The starting design was a 69-residue minibinder that laid two helices against a largely helical site on a PH domain-containing protein from Paraflavitalea.

Target sequence: MSEQDNIFLVQQQLSAEFNIRPVSRYEEWMQELAAAINQLIQTDFNGLVNLLYRLDVSEARLKQVLTQEAGTNAGELIAGLMVERQLEKINTRNLFKAPNDIPDDEKW

Starting binder sequence: NPSPDELTEFLAEILREKAIRQFNRAMDEYEELRRRGAPEEEIREMESIVEEYARIIARLEAMLRRRRQ

Folding the sequences together gives this model.
Amino acid sequence: MSEQDNIFLVQQQLSAEFNIRPVSRYEEWMQELAAAINQLIQTDFNGLVNLLYRLDVSEARLKQVLTQEAGTNAGELIAGLMVERQLEKINTRNLFKAPNDIPDDEKW
Amino acid sequence: NPSPDELTEFLAEILREKAIRQFNRAMDEYEELRRRGAPEEEIREMESIVEEYARIIARLEAMLRRRRQ
Repeated sequence: MSEQDNIFLVQQQLSAEFNIRPVSRYEEWMQELAAAINQLIQTDFNGLVNLLYRLDVSEARLKQVLTQEAGTNAGELIAGLMVERQLEKINTRNLFKAPNDIPDDEKW
Repeated sequence: NPSPDELTEFLAEILREKAIRQFNRAMDEYEELRRRGAPEEEIREMESIVEEYARIIARLEAMLRRRRQ
């Protein structure tokens, strides 16, 4: 799959988690995701924590990124980490799939 | 791996500290805009940002207080 296809899959997955609409421009989608996360910080913090746990976002990465004096708001930083983690999962699955790995029922 | 409870306290602490720094930064900008007589709409926009960080701080502090009871 192309890198653009992987990004589209991540957009679909995270958009479903936050009940937001995937938009044509990645930058606009990222701002919507960040806004949804900032809203969760205020309205459903436990829901945000459970989601980060389910998505397996690294605690060490959260600490590293959120403690920096970059001026970027928390929603944007967390959104970036969620996207990063989802892309890592897709790339890991692709690396473990052998090329021409015919489904087992076809190998019979 | 941390439990959801451990992640909750960790994240609330880090986000609170970050929100305080962003609140202070936004407050400094608000005061600068007022000092130089910036357009009213810019001042109101910055005031709204300051208030948003104040709400975030208050909620995170309340959450941390409850978990430490």

The binder's first helix ran across target residues Y53, V49, F45 and L66, while its second met the target's Q42 and F45. All structures and binding outcomes here were computed rather than measured. Each mutant was made from the best design so far, initially the starting binder.

The first mutant, P4->S + K18->S, replaced a proline resting on target Y53 and a lysine that touched target L66 and N73 and hydrogen-bonded to the T72 backbone. With these serines, the binder was expected to bind less tightly. No reliable pose emerged, but serine may have been too small to cover either patch.

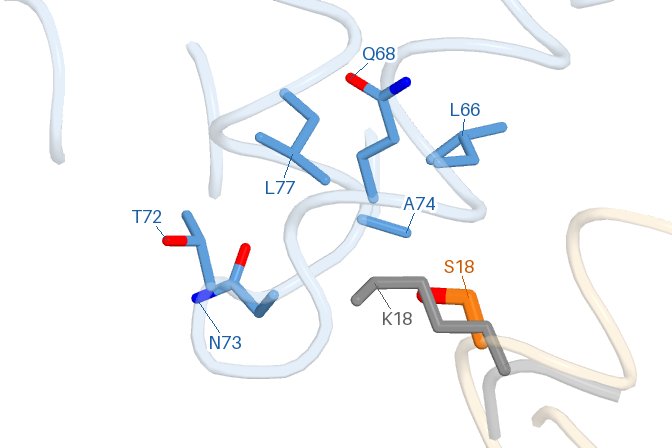
K18->S is shown near target L66, T72 and N73, with the old side chain gray, the new one orange and target residues blue. Here and below, any dashes link polar atoms that lie close in one sampled model; only those that persist from model to model count as bonds in the text.

A12->M + L15->M changed two residues on target F45, the leucine also reaching I41 and L66. Modelled with the target, this mutant was seemingly a weaker binder. Its placement was uncertain; flexible methionines perhaps fitted this hydrophobic patch less well.

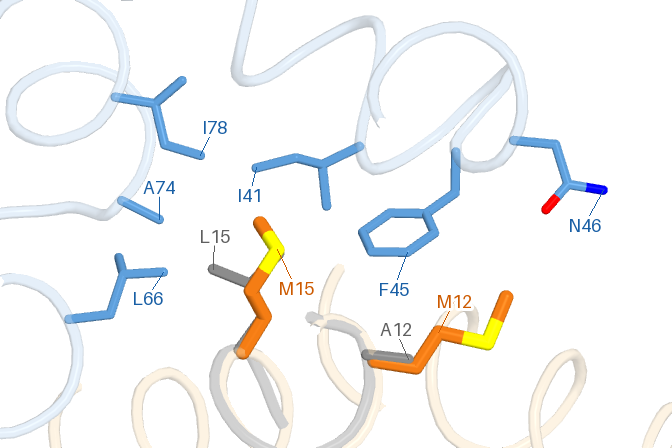
A12->M and L15->M are shown with target I41, F45 and L66.

F10->A + E52->S removed a ring lying against target E59 and K63 and a glutamate grazing target Q42. Of the starting design and this mutant, the better predicted binder was the former. The new contacts could not be established, though losing the ring's broad surface was a plausible cost.

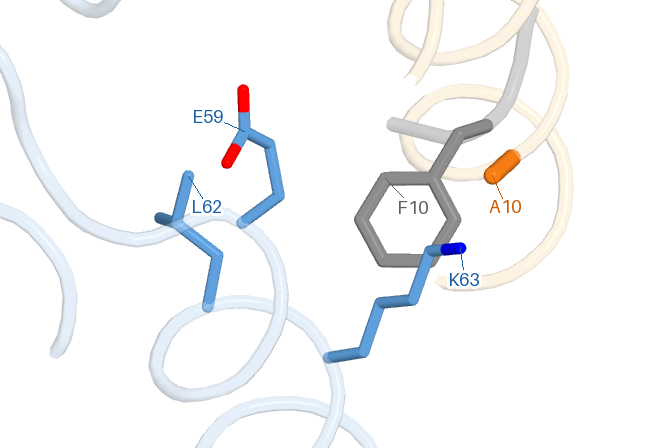
F10->A is shown beside target E59, L62 and K63.

Q22->F + I56->V altered a glutamine skimming target G71 to A74 and an isoleucine against target Q42. With this pair, binding was expected to weaken. There was no dependable model to show which replacement mattered.

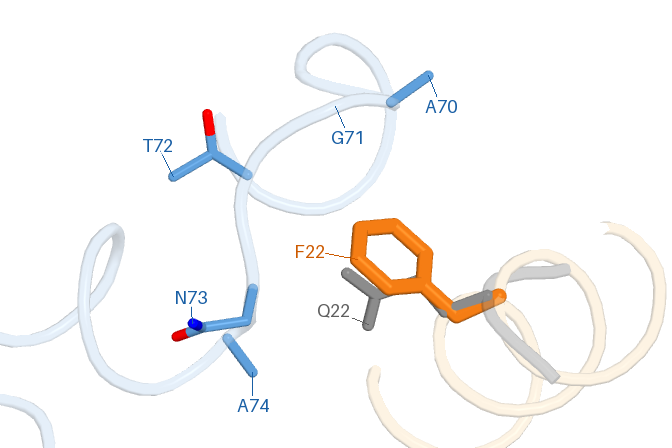
Q22->F is shown with target residues A70 to A74.

K18->H + R59->M replaced the lysine at target L66, T72 and N73 and an arginine hydrogen-bonded to the backbone of target Q42. The modelled mutant was seemingly a stronger binder and was carried forward. H18 preserved the lysine's contacts and added target A74, while M59 settled on target I41. A compact polar ring may have suited the loop's edge, and methionine its nonpolar neighbour, but their contributions were not separated.

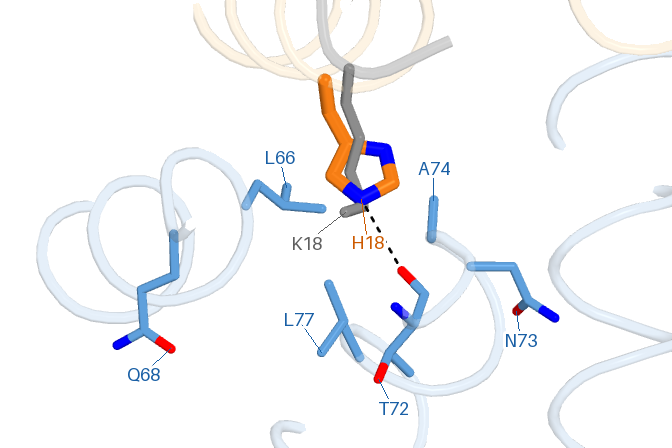
K18->H is shown among target L66, T72, N73 and A74.

Q22->H + L60->K changed a glutamine now hydrogen-bonded to the backbone of target A70 and a leucine on target F45. Of this mutant and the best design so far, the latter was by far the better predicted binder. No convincing pose was found; putting a charge against the hydrophobic F45 was one likely penalty.

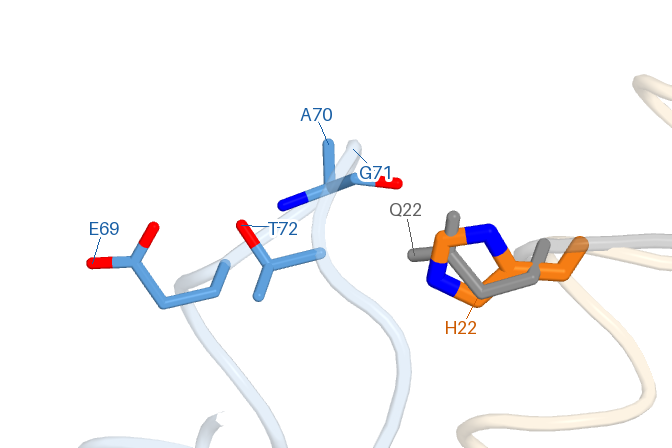
Q22->H is shown beside target residues E69 to T72.

I14->V + R25->Y replaced an isoleucine on target K63 and L66 and an arginine brushing target G71. With both, the binder was expected to bind more tightly, and they were kept. V14 held the same partners, and Y25 made no lasting contact. Binder F10 gained target L62 and binder L11 gained target L48, so the smaller valine perhaps let the helix sit closer.

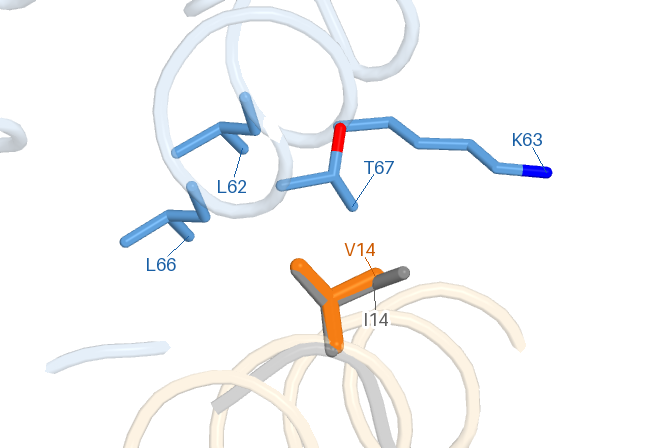
I14->V is shown with target L62, K63 and L66.

N1->H + D28->R changed a terminal residue just reaching target D56 and an aspartate with no stable partner on the target. In the modelled complex, this mutant seemed a stronger binder, and it became the best design so far. Neither new residue engaged the target steadily, so the contacts did not explain the gain.

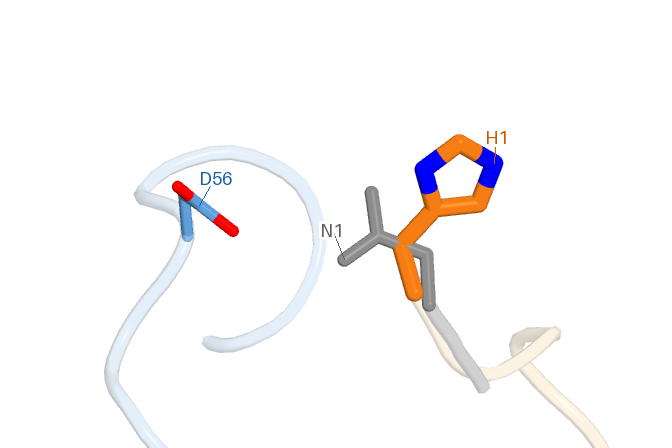
N1->H is shown with target D56.

L15->Q + E52->Q replaced the leucine on target I41, F45 and L66 and a glutamate by then hydrogen-bonded to target Q42. Between this mutant and the best design so far, predicted binding heavily favored the latter. The mutant could not be placed reliably. Burying a polar amide among hydrophobic residues was probably costly, although the change at binder position 52 may have contributed.

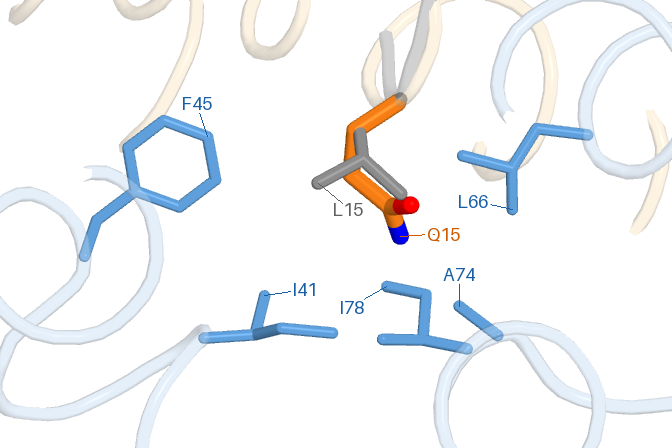
L15->Q is shown among target I41, F45 and L66.

A12->K + R21->Y changed the alanine on target F45 and an arginine that touched target T67 and hydrogen-bonded to the L66 backbone. With these replacements, the binder was expected to bind far less tightly. K12 still lay on F45, while Y21 met target A70 without the hydrogen bond. A charge on the hydrophobic patch or an ill-fitting tyrosine could have been responsible.

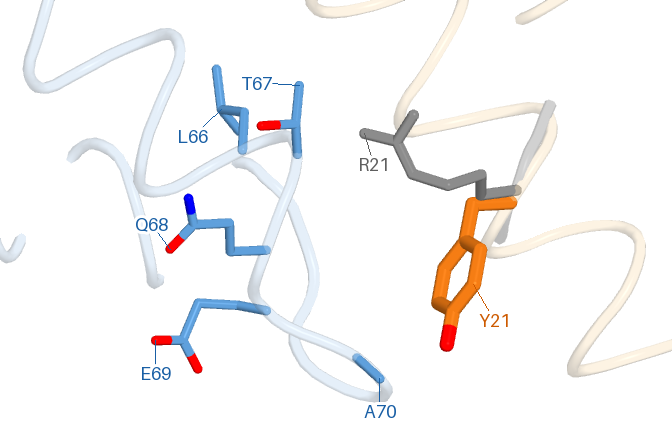
R21->Y is shown near target L66, T67 and A70.

P4->L + Y53->L replaced the proline on target Y53 and the binder's own Y53, which grazed target N73. The modelled mutant appeared to be a stronger binder and was retained. L4 spread across target V49, N50 and Y53, whereas L53 had no persistent contact. Wider nonpolar coverage plausibly helped, though binder R21 and Q22 also shifted onto target A70.

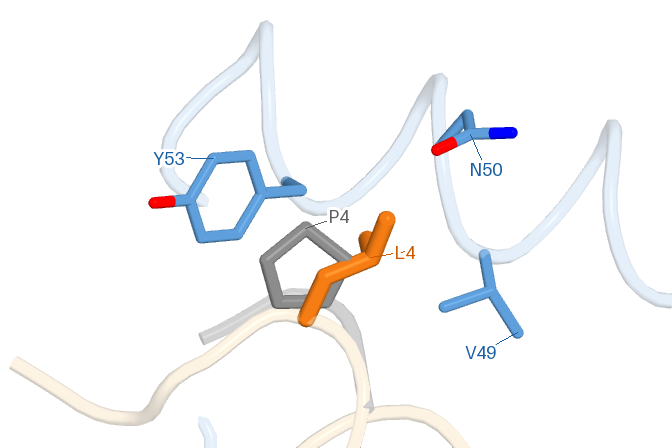
P4->L is shown against target V49, N50 and Y53.

A12->L + L15->F enlarged the alanine on target F45 and the leucine on target I41, F45 and L66. Neither this mutant nor the best design so far was the clearly better predicted binder, so the pair was dropped. L12 stayed on F45, and F15 additionally reached target L48, A74 and I78. Contacts lost by binder L7, T8 and F10 may have offset those gains.

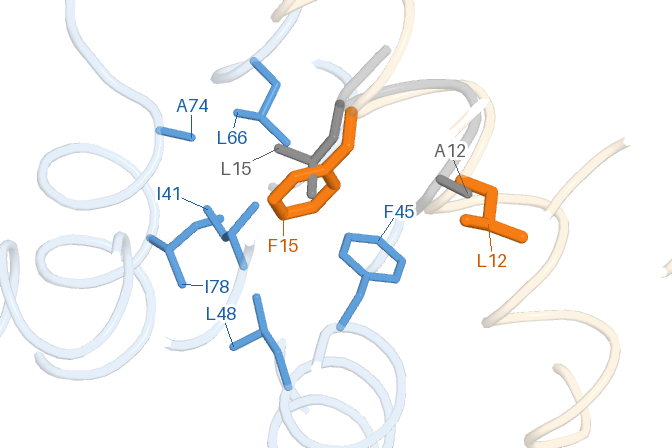
A12->L and L15->F are shown with target F45, L48, L66 and I78.

L7->F + N24->A changed a leucine against target V49, L52, Y53 and E59 and an asparagine off the interface. With this pair, tighter binding was expected, and both were adopted. F7 added target L62, while A24 remained unengaged. Binder L11 gained target V49 and L62, and the backbone of binder P2 hydrogen-bonded to target Y53. The larger ring probably filled this hydrophobic space more completely.

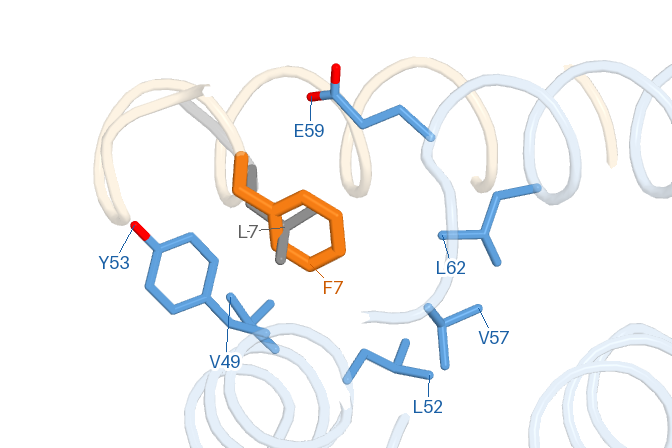
L7->F is shown among target V49, L52, Y53 and L62.

H18->W + M59->T replaced the histidine, which touched target L66, A74 and L77 and hydrogen-bonded to the T72 backbone, and the methionine on target I41. As modelled, the mutant was seemingly a weaker binder. W18 touched target N73 but lost L77 and the hydrogen bond, and T59 scarcely reached I41. Either replacement could have accounted for the decline.

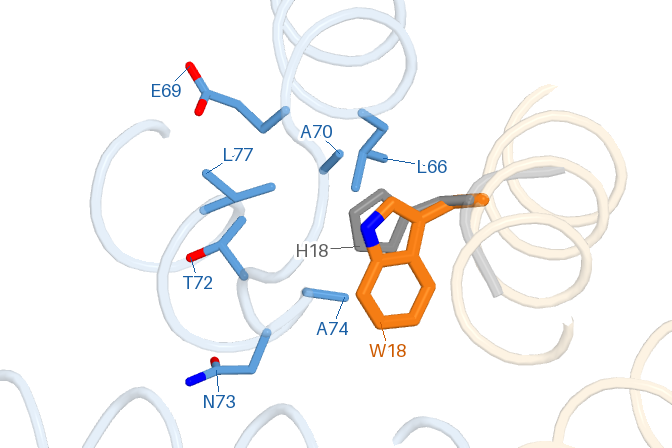
H18->W is shown beside target L66, T72, A74 and L77.

R21->A + F23->R removed an arginine that lay on target A70 and hydrogen-bonded to the T67 backbone, along with a phenylalanine outside the interface. Predicted binding favored neither the mutant nor the best design so far, which stayed in place. A21 only brushed A70 and R23 found no steady partner, suggesting that the original arginine's contacts were dispensable.

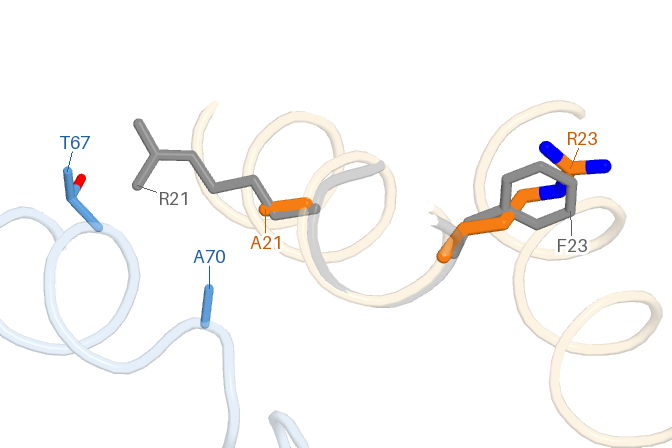
R21->A and F23->R are shown with target T67 and A70.

Y30->E + M63->I changed a tyrosine without lasting target contact and a methionine on target F45. The binder was expected to bind about as tightly, and the pair was not kept. E30 remained unengaged and I63 still met F45, although binder L15 no longer did. Isoleucine was apparently an adequate nonpolar substitute.

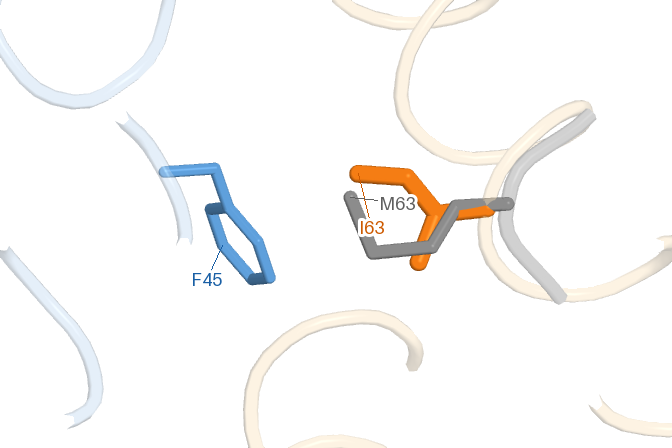
M63->I is shown against target F45.

Q22->A + V50->A trimmed the glutamine hydrogen-bonded to the backbone of target A70 and a valine off the interface. The modelled mutant was seemingly no different as a binder and was set aside. A22 hardly reached A70 and A50 made no stable contact, implying that the hydrogen bond contributed little.

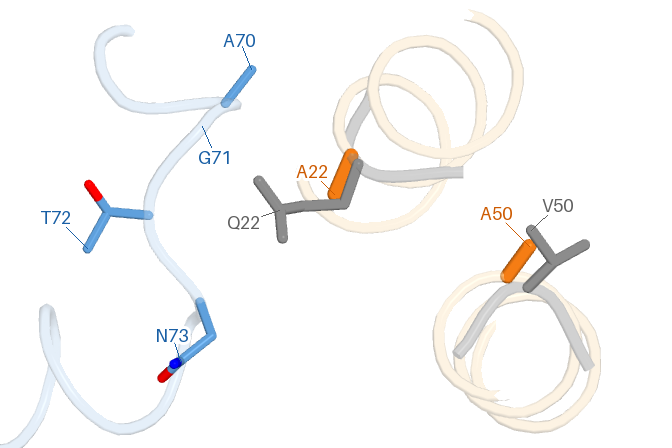
Q22->A and V50->A are shown with target residues A70 to N73.

The best design overall carried N1->H + P4->L + L7->F + I14->V + K18->H + N24->A + R25->Y + D28->R + Y53->L + R59->M. Its interface was modelled with confidence, and it was predicted to bind far better than the starting design.

Final binder sequence: HPSLDEFTEFLAEVLREHAIRQFAYAMREYEELRRRGAPEEEIREMESIVEELARIIAMLEAMLRRRRQ

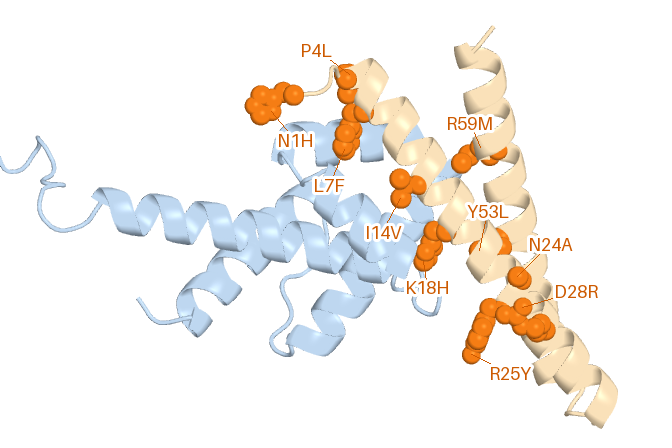
The final complex is shown with the target pale blue, the binder pale orange and side chains that differ from the start as orange spheres.

For this target, the predictions favored a hydrophobic helical face with polar edges, though paired replacements left each individual preference an inference. Binder L4, F7, F10 and L11 covered the region around target V49, L52, Y53 and L62, with a compact V14 against target K63 and L66. Target F45 was best served by nonpolar residues at binder positions 12, 15, 60 and 63, and target I41 by methionine at 59. Histidine at binder position 18 combined packing with a hydrogen bond to the target's T72 backbone, while binder E52 and I56 met target Q42. The hydrogen bonds from binder R21 and Q22 seemed optional. The predictions disfavored designs that put lysine or glutamine on the F45 patch, stripped the ring from binder position 10, or placed serine or tryptophan at 18.